How can a small helical protein grip a surface made mostly of loops, where exposed backbone, small nonpolar side chains and charged groups lie side by side? That is the problem posed by this site on a 2Fe-2S iron-sulfur cluster binding domain-containing protein from Actinomycetota. Every structure and every effect on binding described here comes from computation, not experiment.

Target sequence: MSLVHVDPIGIDLEVAAGETVMAAARAAGYGWPTVCDASASCGTCVSIVKDGADNCGEMPDDERETLARTLVPLDGQRRLACRLTVTGPVTLSKRGVHVADSSAT

Starting minibinder, 91 residues: SQLMREMAEAEKLILRLYEMVVKMSPKDKKAQREVKAFAEEIARRLERIKRSKSKSTRRRYEKLRDMFVGTVDLLAIYTGNPEFLKLLDNQ

The predicted pose of the binder on its target:
Amino acid sequence: MSLVHVDPIGIDLEVAAGETVMAAARAAGYGWPTVCDASASCGTCVSIVKDGADNCGEMPDDERETLARTLVPLDGQRRLACRLTVTGPVTLSKRGVHVADSSAT
Amino acid sequence: SQLMREMAEAEKLILRLYEMVVKMSPKDKKAQREVKAFAEEIARRLERIKRSKSKSTRRRYEKLRDMFVGTVDLLAIYTGNPEFLKLLDNQ
């Protein structure tokens, strides 16, 4: 398990080896902003890597293609949360990450 | 219902905003102003929908908010202009 800190919400996510950050967030009860629902086709789950870039997994081909298509720099400072895996501590910036509320009552 | 029609229209507008963002030149200041104005209208519509407080439509509203926030966040990154993030202050 690696810890991924997400600002500005201020949470720490436990992310298993091979698990994407978005999947871990959803499993922990958080919503992550996206248009394409984790298909890596729209780029709207893109997050800024504030710290721990050396701990980010390799960018798969579909993530690379989407970032290139949306003219997001391929400098490793911006990653799609729906494809990002981690091998150690990482800090991300993504506005709109929130506690998922089923509005039960 | 009128609220359901408003949410369906807001979804269409958000998808159009996304298309505008990915098709614009990131340094085109005229396009940035046009996209900002369009996004401001969407934000006003989402605020009205949010205030409805209907429990049966809360999941639909949260999906719309997530789509809008994701699109605006991409816009700010794409243009290098963090002023677009002010659109999210009420979302």
């Amino acid at each position: 398990m690696s810890l991924v800190h997400v600002d500005p919400i201020g949470i720490d996510l436990e992310v298993a080896a091979g698990e994407t950050v978005m999947a871990a967030a959803r499993a922990a009860g958080y919503g992550w902003p996206t248009v394409c629902d984790a298909s890596a086709s729209c780029g709207t789950c893109v997050s800024i890597v504030k710290d721990g870039a050396d701990n980010c997994g390799e960018m798969p081909d579909d993530e690379r293609e989407t970032l290139a298509r949306t003219l997001v720099p391929l400098d490793g400072q911006r990653r799609l949360a729906c494809r990002l895996t981690v091998t150690g501590p990482v800090t991300l910036s993504k506005r709109g990450v929130h506690v998922a509320d089923s509005s039960a009552t | 219902s009128q609220l359901m029609r408003e949410m369906a229209e807001a979804e269409k507008l958000i998808l159009r905003l996304y298309e505008m963002v990915v098709k614009m030149s990131p340094k085109d200041k005229k396009a940035q102003r046009e996209v900002k104005a369009f996004a401001e209208e969407i934000a006003r519509r989402l605020e009205r929908i949010k205030r409805s407080k209907s429990k049966s439509t809360r999941r639909r509203y949260e999906k719309l908010r997530d789509m809008f926030v994701g699109t605006v966040d991409l816009l700010a990154i794409y243009t290098g202009n963090p002023e677009f993030l002010k659109l999210l202050d009420n979302q």

Mutations are always in the binder, and target residues are labelled as such. Each variant is built from the best design so far, the incumbent, and its mutations carry forward only if it ranks higher.

Q: In your opinion, do E62K and D66F together push predicted affinity up or down?

A: Down. In helix 3, binder E62 sits near the like-charged target D101, and binder D66 rests against target P33. Reversing the charge at 62 looks attractive, but the double mutant has no reliable modelled placement, and neither mutation can be blamed alone.

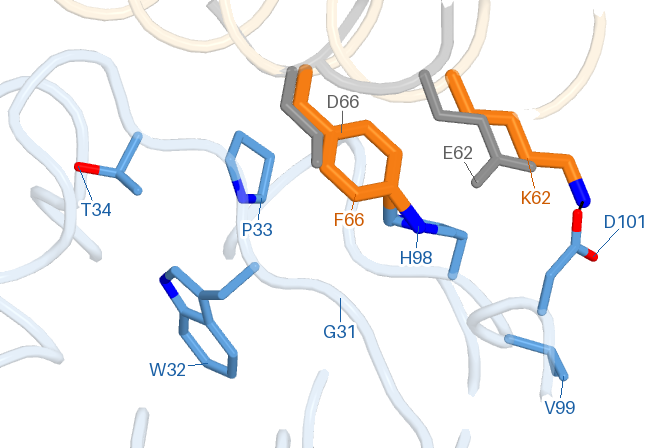
E62K and D66F near target P33, H98 and D101, with old side chains gray, new ones orange and target residues blue. Only one of the repeated predictions is pictured each time, with dashes for its possible hydrogen bonds; only those that persist from model to model count as bonds in the text.

Q: Pick the word for the predicted binding of the L15E, D66L variant: stronger or weaker?

A: Neither; about equal. In helix 1, L15E gives up a marginal touch on target V35. Binder L66 spreads across target G31, W32, P33 and H98 and makes a backbone hydrogen bond with target T34, while binder R65 stops leaning on target H98. Gains and losses may cancel.

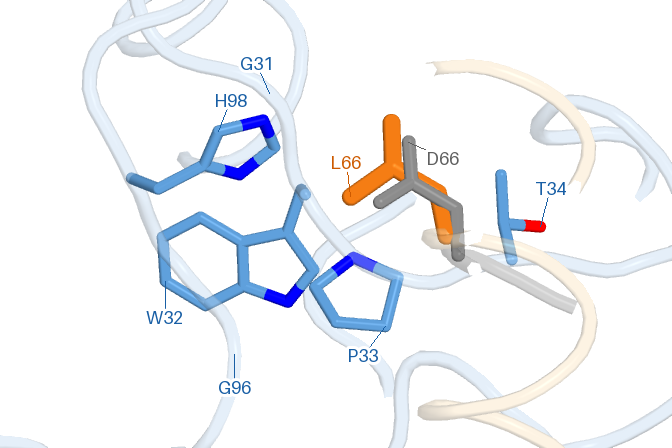
D66L beside target G31, W32, P33, T34 and H98.

Q: How is the G70Y, L74N variant predicted to fare against the incumbent?

A: It fares worse, with no dependable bound arrangement. In helix 3, binder G70 grazes target P33 and T44, and binder L74 lies against target G43. Added bulk, lost nonpolar contact or both could be responsible.

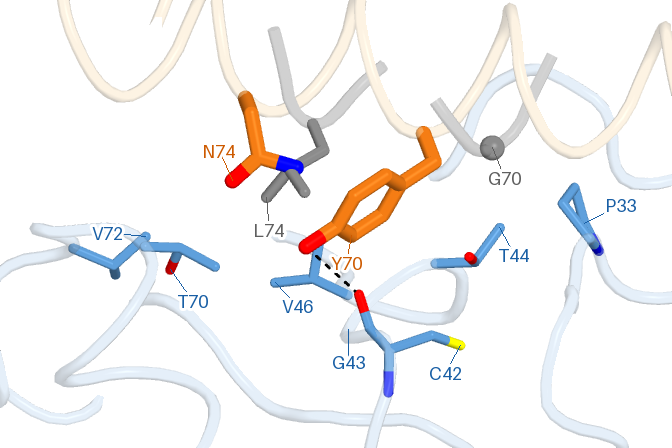
G70Y and L74N with target P33, G43 and T44.

Q: Do Y18E and R58S move modelled affinity up or down?

A: Down. Binder Y18, in helix 1, covers target C42 and T44 and hydrogen-bonds to that cysteine's backbone, whereas binder R58, in helix 3, only brushes target D101 and S103. The variant cannot be placed with confidence. Losing the aromatic ring is a plausible cause, though it is not isolated.

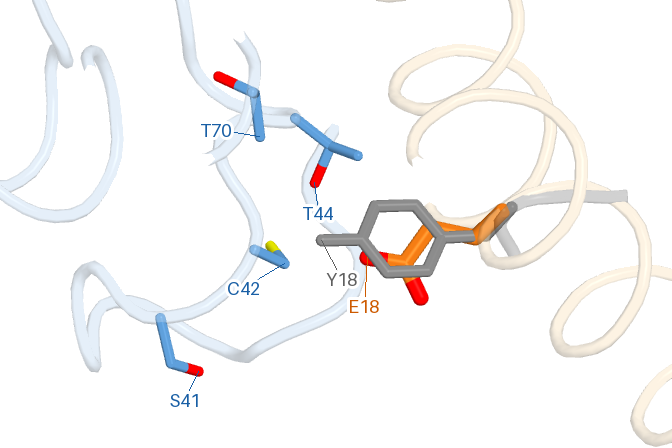
Y18E with target S41, C42, T44 and T70.

Q: Is binding expected to be stronger or weaker with G70H alone?

A: Weaker, and the model settles on no convincing complex. Having no side chain, glycine probably lets helix 3 approach target P33 and T44 more closely than a histidine ring allows.

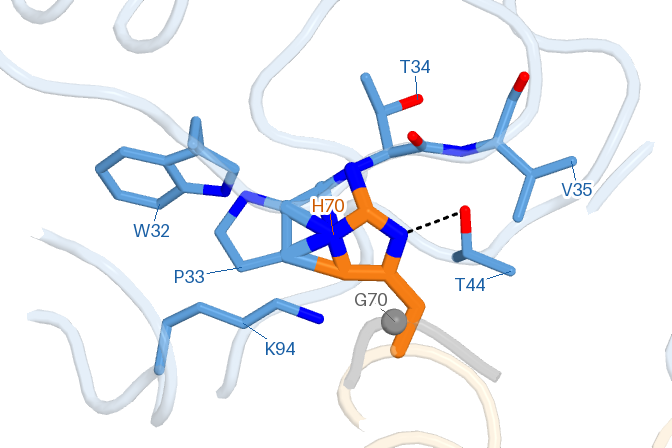
G70H among target P33, T34, V35 and T44.

Q: How does Y78Q compare with the incumbent in the prediction?

A: It fares better and becomes the incumbent. The helix 3 tyrosine lies against target T70 and L71; glutamine instead hydrogen-bonds to the backbone of target T70. A smaller side chain may suit this spot, even though binder L85 loses contact with target R95.

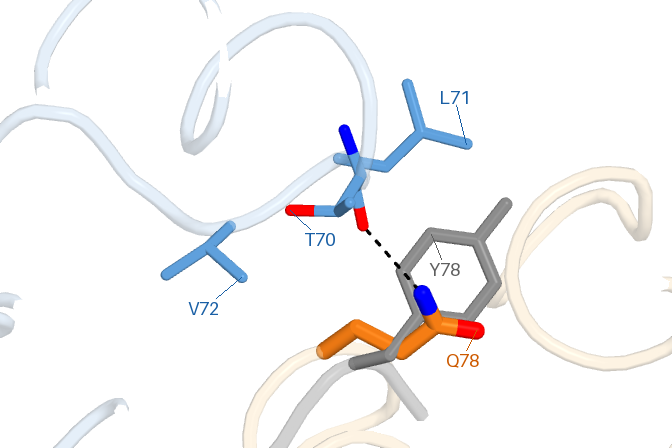
Y78Q beside target T70, L71 and V72.

Q: Would you say V69T pushes computed affinity up or down?

A: Neither direction, it seems, so valine stays. Both residues contact target P33 from helix 3, and their similar branched shapes may explain the tie. Elsewhere, binder R58 stops resting on target D101.

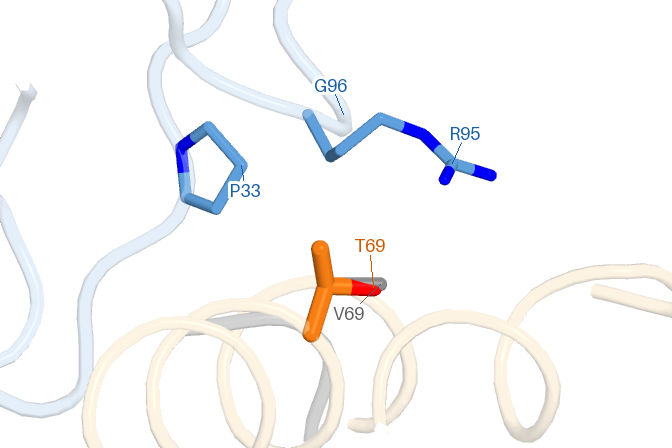
V69T with target P33, R95 and G96.

Q: Stronger or weaker: which describes the predicted binding of G70L?

A: Far weaker. The glycine's light contact with target P33 and T44 gives way to a complex that cannot be modelled reliably. Tyrosine, histidine and leucine have all appeared here in losing variants, which suggests a lack of room regardless of chemistry.

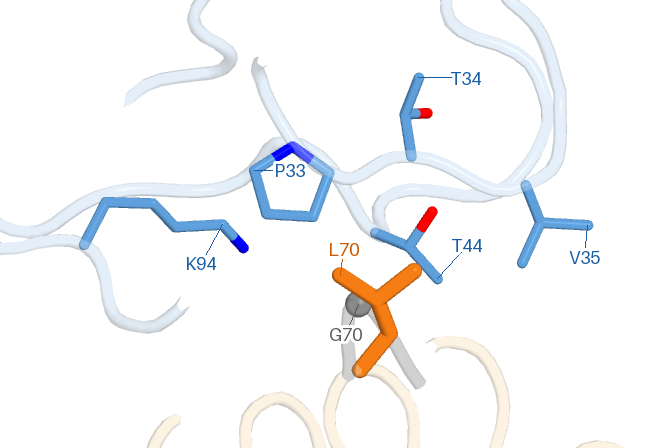
G70L among target P33, V35, T44 and K94.

Q: Could you describe how D73E is expected to fare against the incumbent?

A: It fares better and is kept. In helix 3, the aspartate touches target K94 and forms a salt bridge with it. Glutamate preserves both interactions, and also contacts target R95 and hydrogen-bonds to its backbone, probably thanks to the extra methylene. Binder L85 regains target R95, although binder R58 loses contact with target D101 and binder D66 loses a backbone hydrogen bond with target T34.

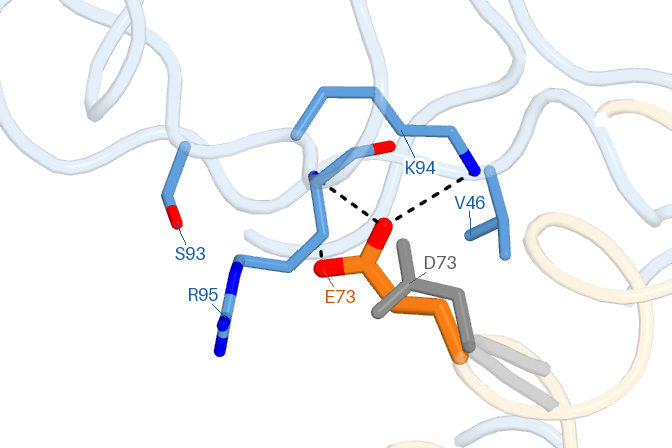
D73E with target V46, K94 and R95.

Q: Does E73Q send predicted affinity up or down?

A: Down. Glutamine retains the contacts with target K94 and R95, including the backbone hydrogen bond, but cannot form the salt bridge. Binder D66 also loses its hydrogen bond to target H98. Because the shape hardly changes, the negative charge appears to matter.

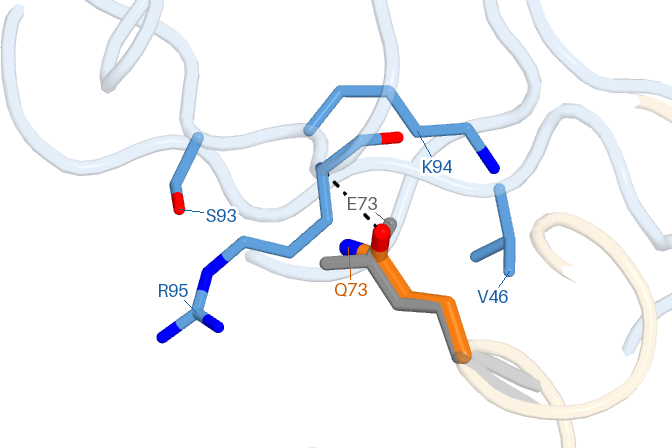
E73Q beside target K94 and R95.

Q: Choose a word for modelled binding with K53R and Q78R: stronger or weaker?

A: Weaker. Binder position 53, in a loop, has no lasting target contact either way. Binder R78 keeps the hydrogen bond to the backbone of target T70 and also presses against that residue. Binder V22 and L74 lose target T70, the latter now touching target G43, so the long arginine may displace its neighbours, though it is not tested alone.

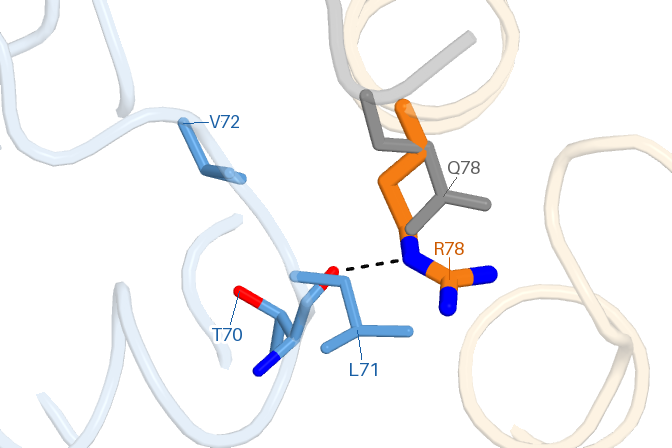
Q78R with target T70, L71 and V72.

Q: How does D66H fare in the prediction, compared with the incumbent?

A: It fares worse. Histidine keeps the contact with target P33 but only rests against target H98, where aspartate makes a hydrogen bond. That bond may matter in this incumbent, since the variant loses even with binder E62 no longer close to the like-charged target D101.

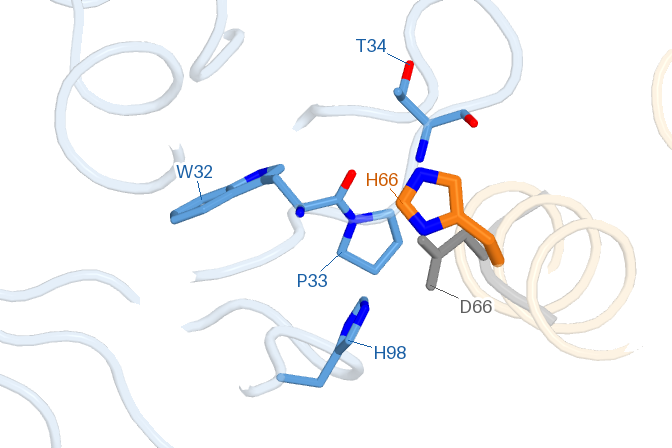
D66H near target W32, P33, T34 and H98.

Q: What is your view: do R65Q and P82E take expected affinity up or down?

A: Up, and both carry forward. In helix 3, R65Q removes a hydrogen bond to target H98; position 82, in helix 4, has no persistent target contact before or after. Binder E62 now lies against target H98 and trades its charge conflict with target D101 for a hydrogen bond to that residue's backbone. Binder D66 regains its backbone bond with target T34. The benefit looks indirect and cannot be assigned to either mutation.

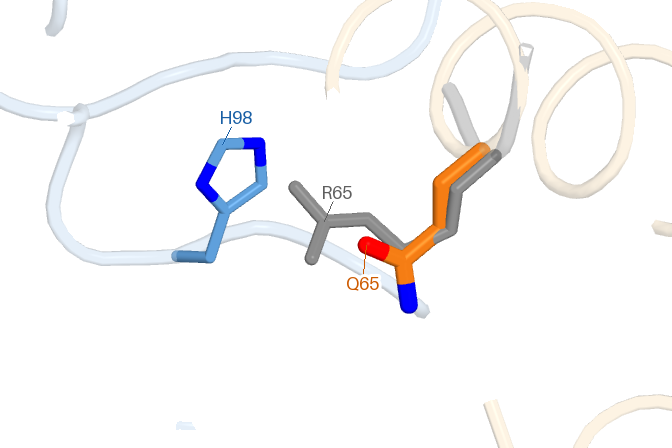
R65Q beside target H98.

Q: Is the predicted binding of the E47P, K55R, Q78I variant stronger or weaker?

A: Stronger, making it the incumbent. Binder positions 47 (helix 2) and 55 (helix 3) hold no steady contact in either form. Q78I exchanges the hydrogen bond to target T70 for nonpolar contact with target V72. Binder L74 shifts from target T70 to target G43, and binder R59 loses target A104. Isoleucine against valine is a plausible source of the gain, but the credit belongs to the set.

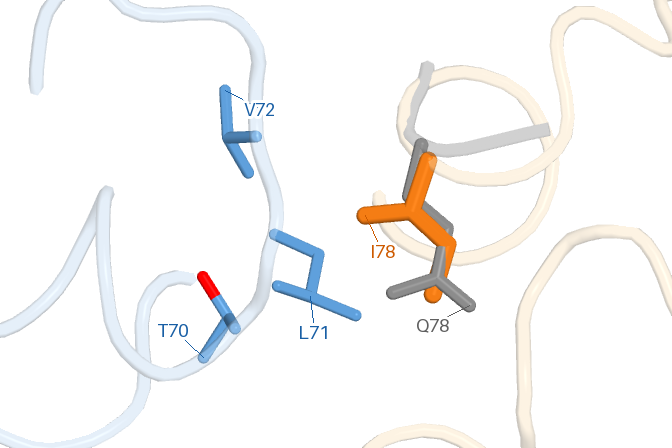
Q78I with target T70, L71 and V72.

Q: Briefly, how is M67T predicted to fare against the incumbent?

A: It fares worse. Both side chains reach target V35 from helix 3, but the backbone of target T34 now bonds to binder K63 instead of binder D66. The short, polar threonine may cover the valine less well, though the contacts do not settle this.

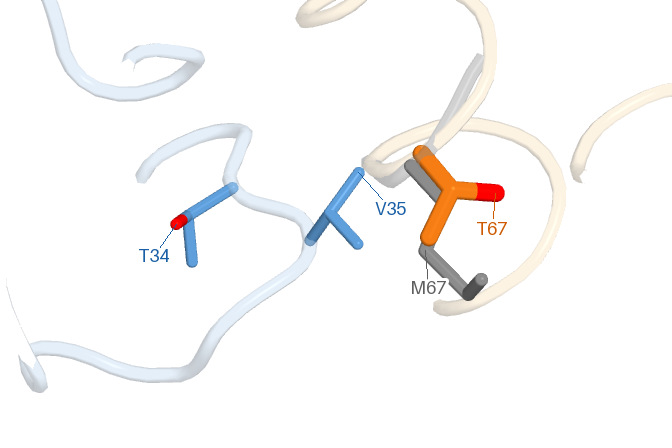
M67T beside target T34 and V35.

Q: Do R58M and E62D push computed affinity up or down?

A: Down. Methionine still touches target D101 but lacks the arginine's salt bridge to it. The shorter aspartate at 62 only skims target D101, losing the bond to its backbone and the contact with target H98. Lost charge, lost reach or both may be the cause.

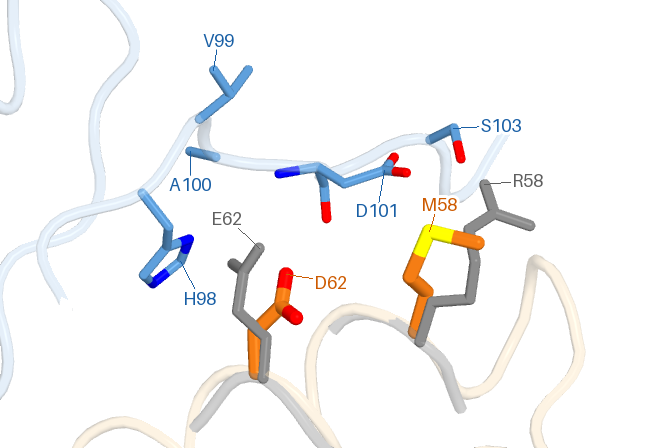
R58M and E62D near target H98, A100 and D101.

Q: Which word fits the modelled binding of L85K: stronger or weaker?

A: Weaker. The helix 4 leucine rests on target R95, whereas lysine scarcely reaches target I48 and R95. Replacing a nonpolar contact with a positive charge beside arginine is probably unfavorable, and a new salt bridge from binder D89 to target R95 does not compensate.

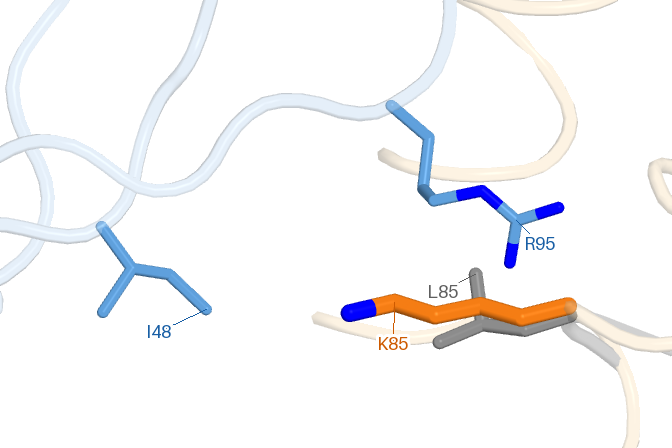
L85K with target I48 and R95.

The overall best design carries E47P, K55R, R65Q, D73E, Y78I and P82E. It ranks far above the start in predicted binding, and its interface is modelled with confidence.

Final sequence: SQLMREMAEAEKLILRLYEMVVKMSPKDKKAQREVKAFAEEIARRLPRIKRSKSRSTRRRYEKLQDMFVGTVELLAIITGNEEFLKLLDNQ

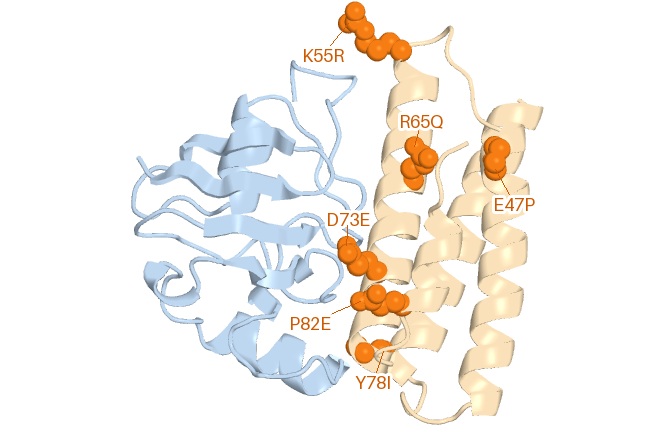
The final complex, with the target pale blue, the binder pale orange and side chains that differ from the start as orange spheres.

The predictions favor an interface carried by helix 3, with glycine at 70 and nonpolar residues around it: M67 on target V35, V69 on target P33 (threonine is tolerated), L74 on target G43 and T44, and I77 and I78 on target V72. At 78, designs with glutamine or isoleucine do better than those with larger tyrosine or arginine. Binder Y18 supports this patch at target C42, as do binder L85 and L88 at target R95.

Among polar residues, the predictions favor matching both charge and reach: glutamate at 73 for target K94 and the backbone of target R95, aspartate over histidine at 66 for target H98, and binder R58 and E62, as a pair, for target D101. They disfavor bulk at 70, a neutral amide at 73, threonine at 67 and lysine at 85.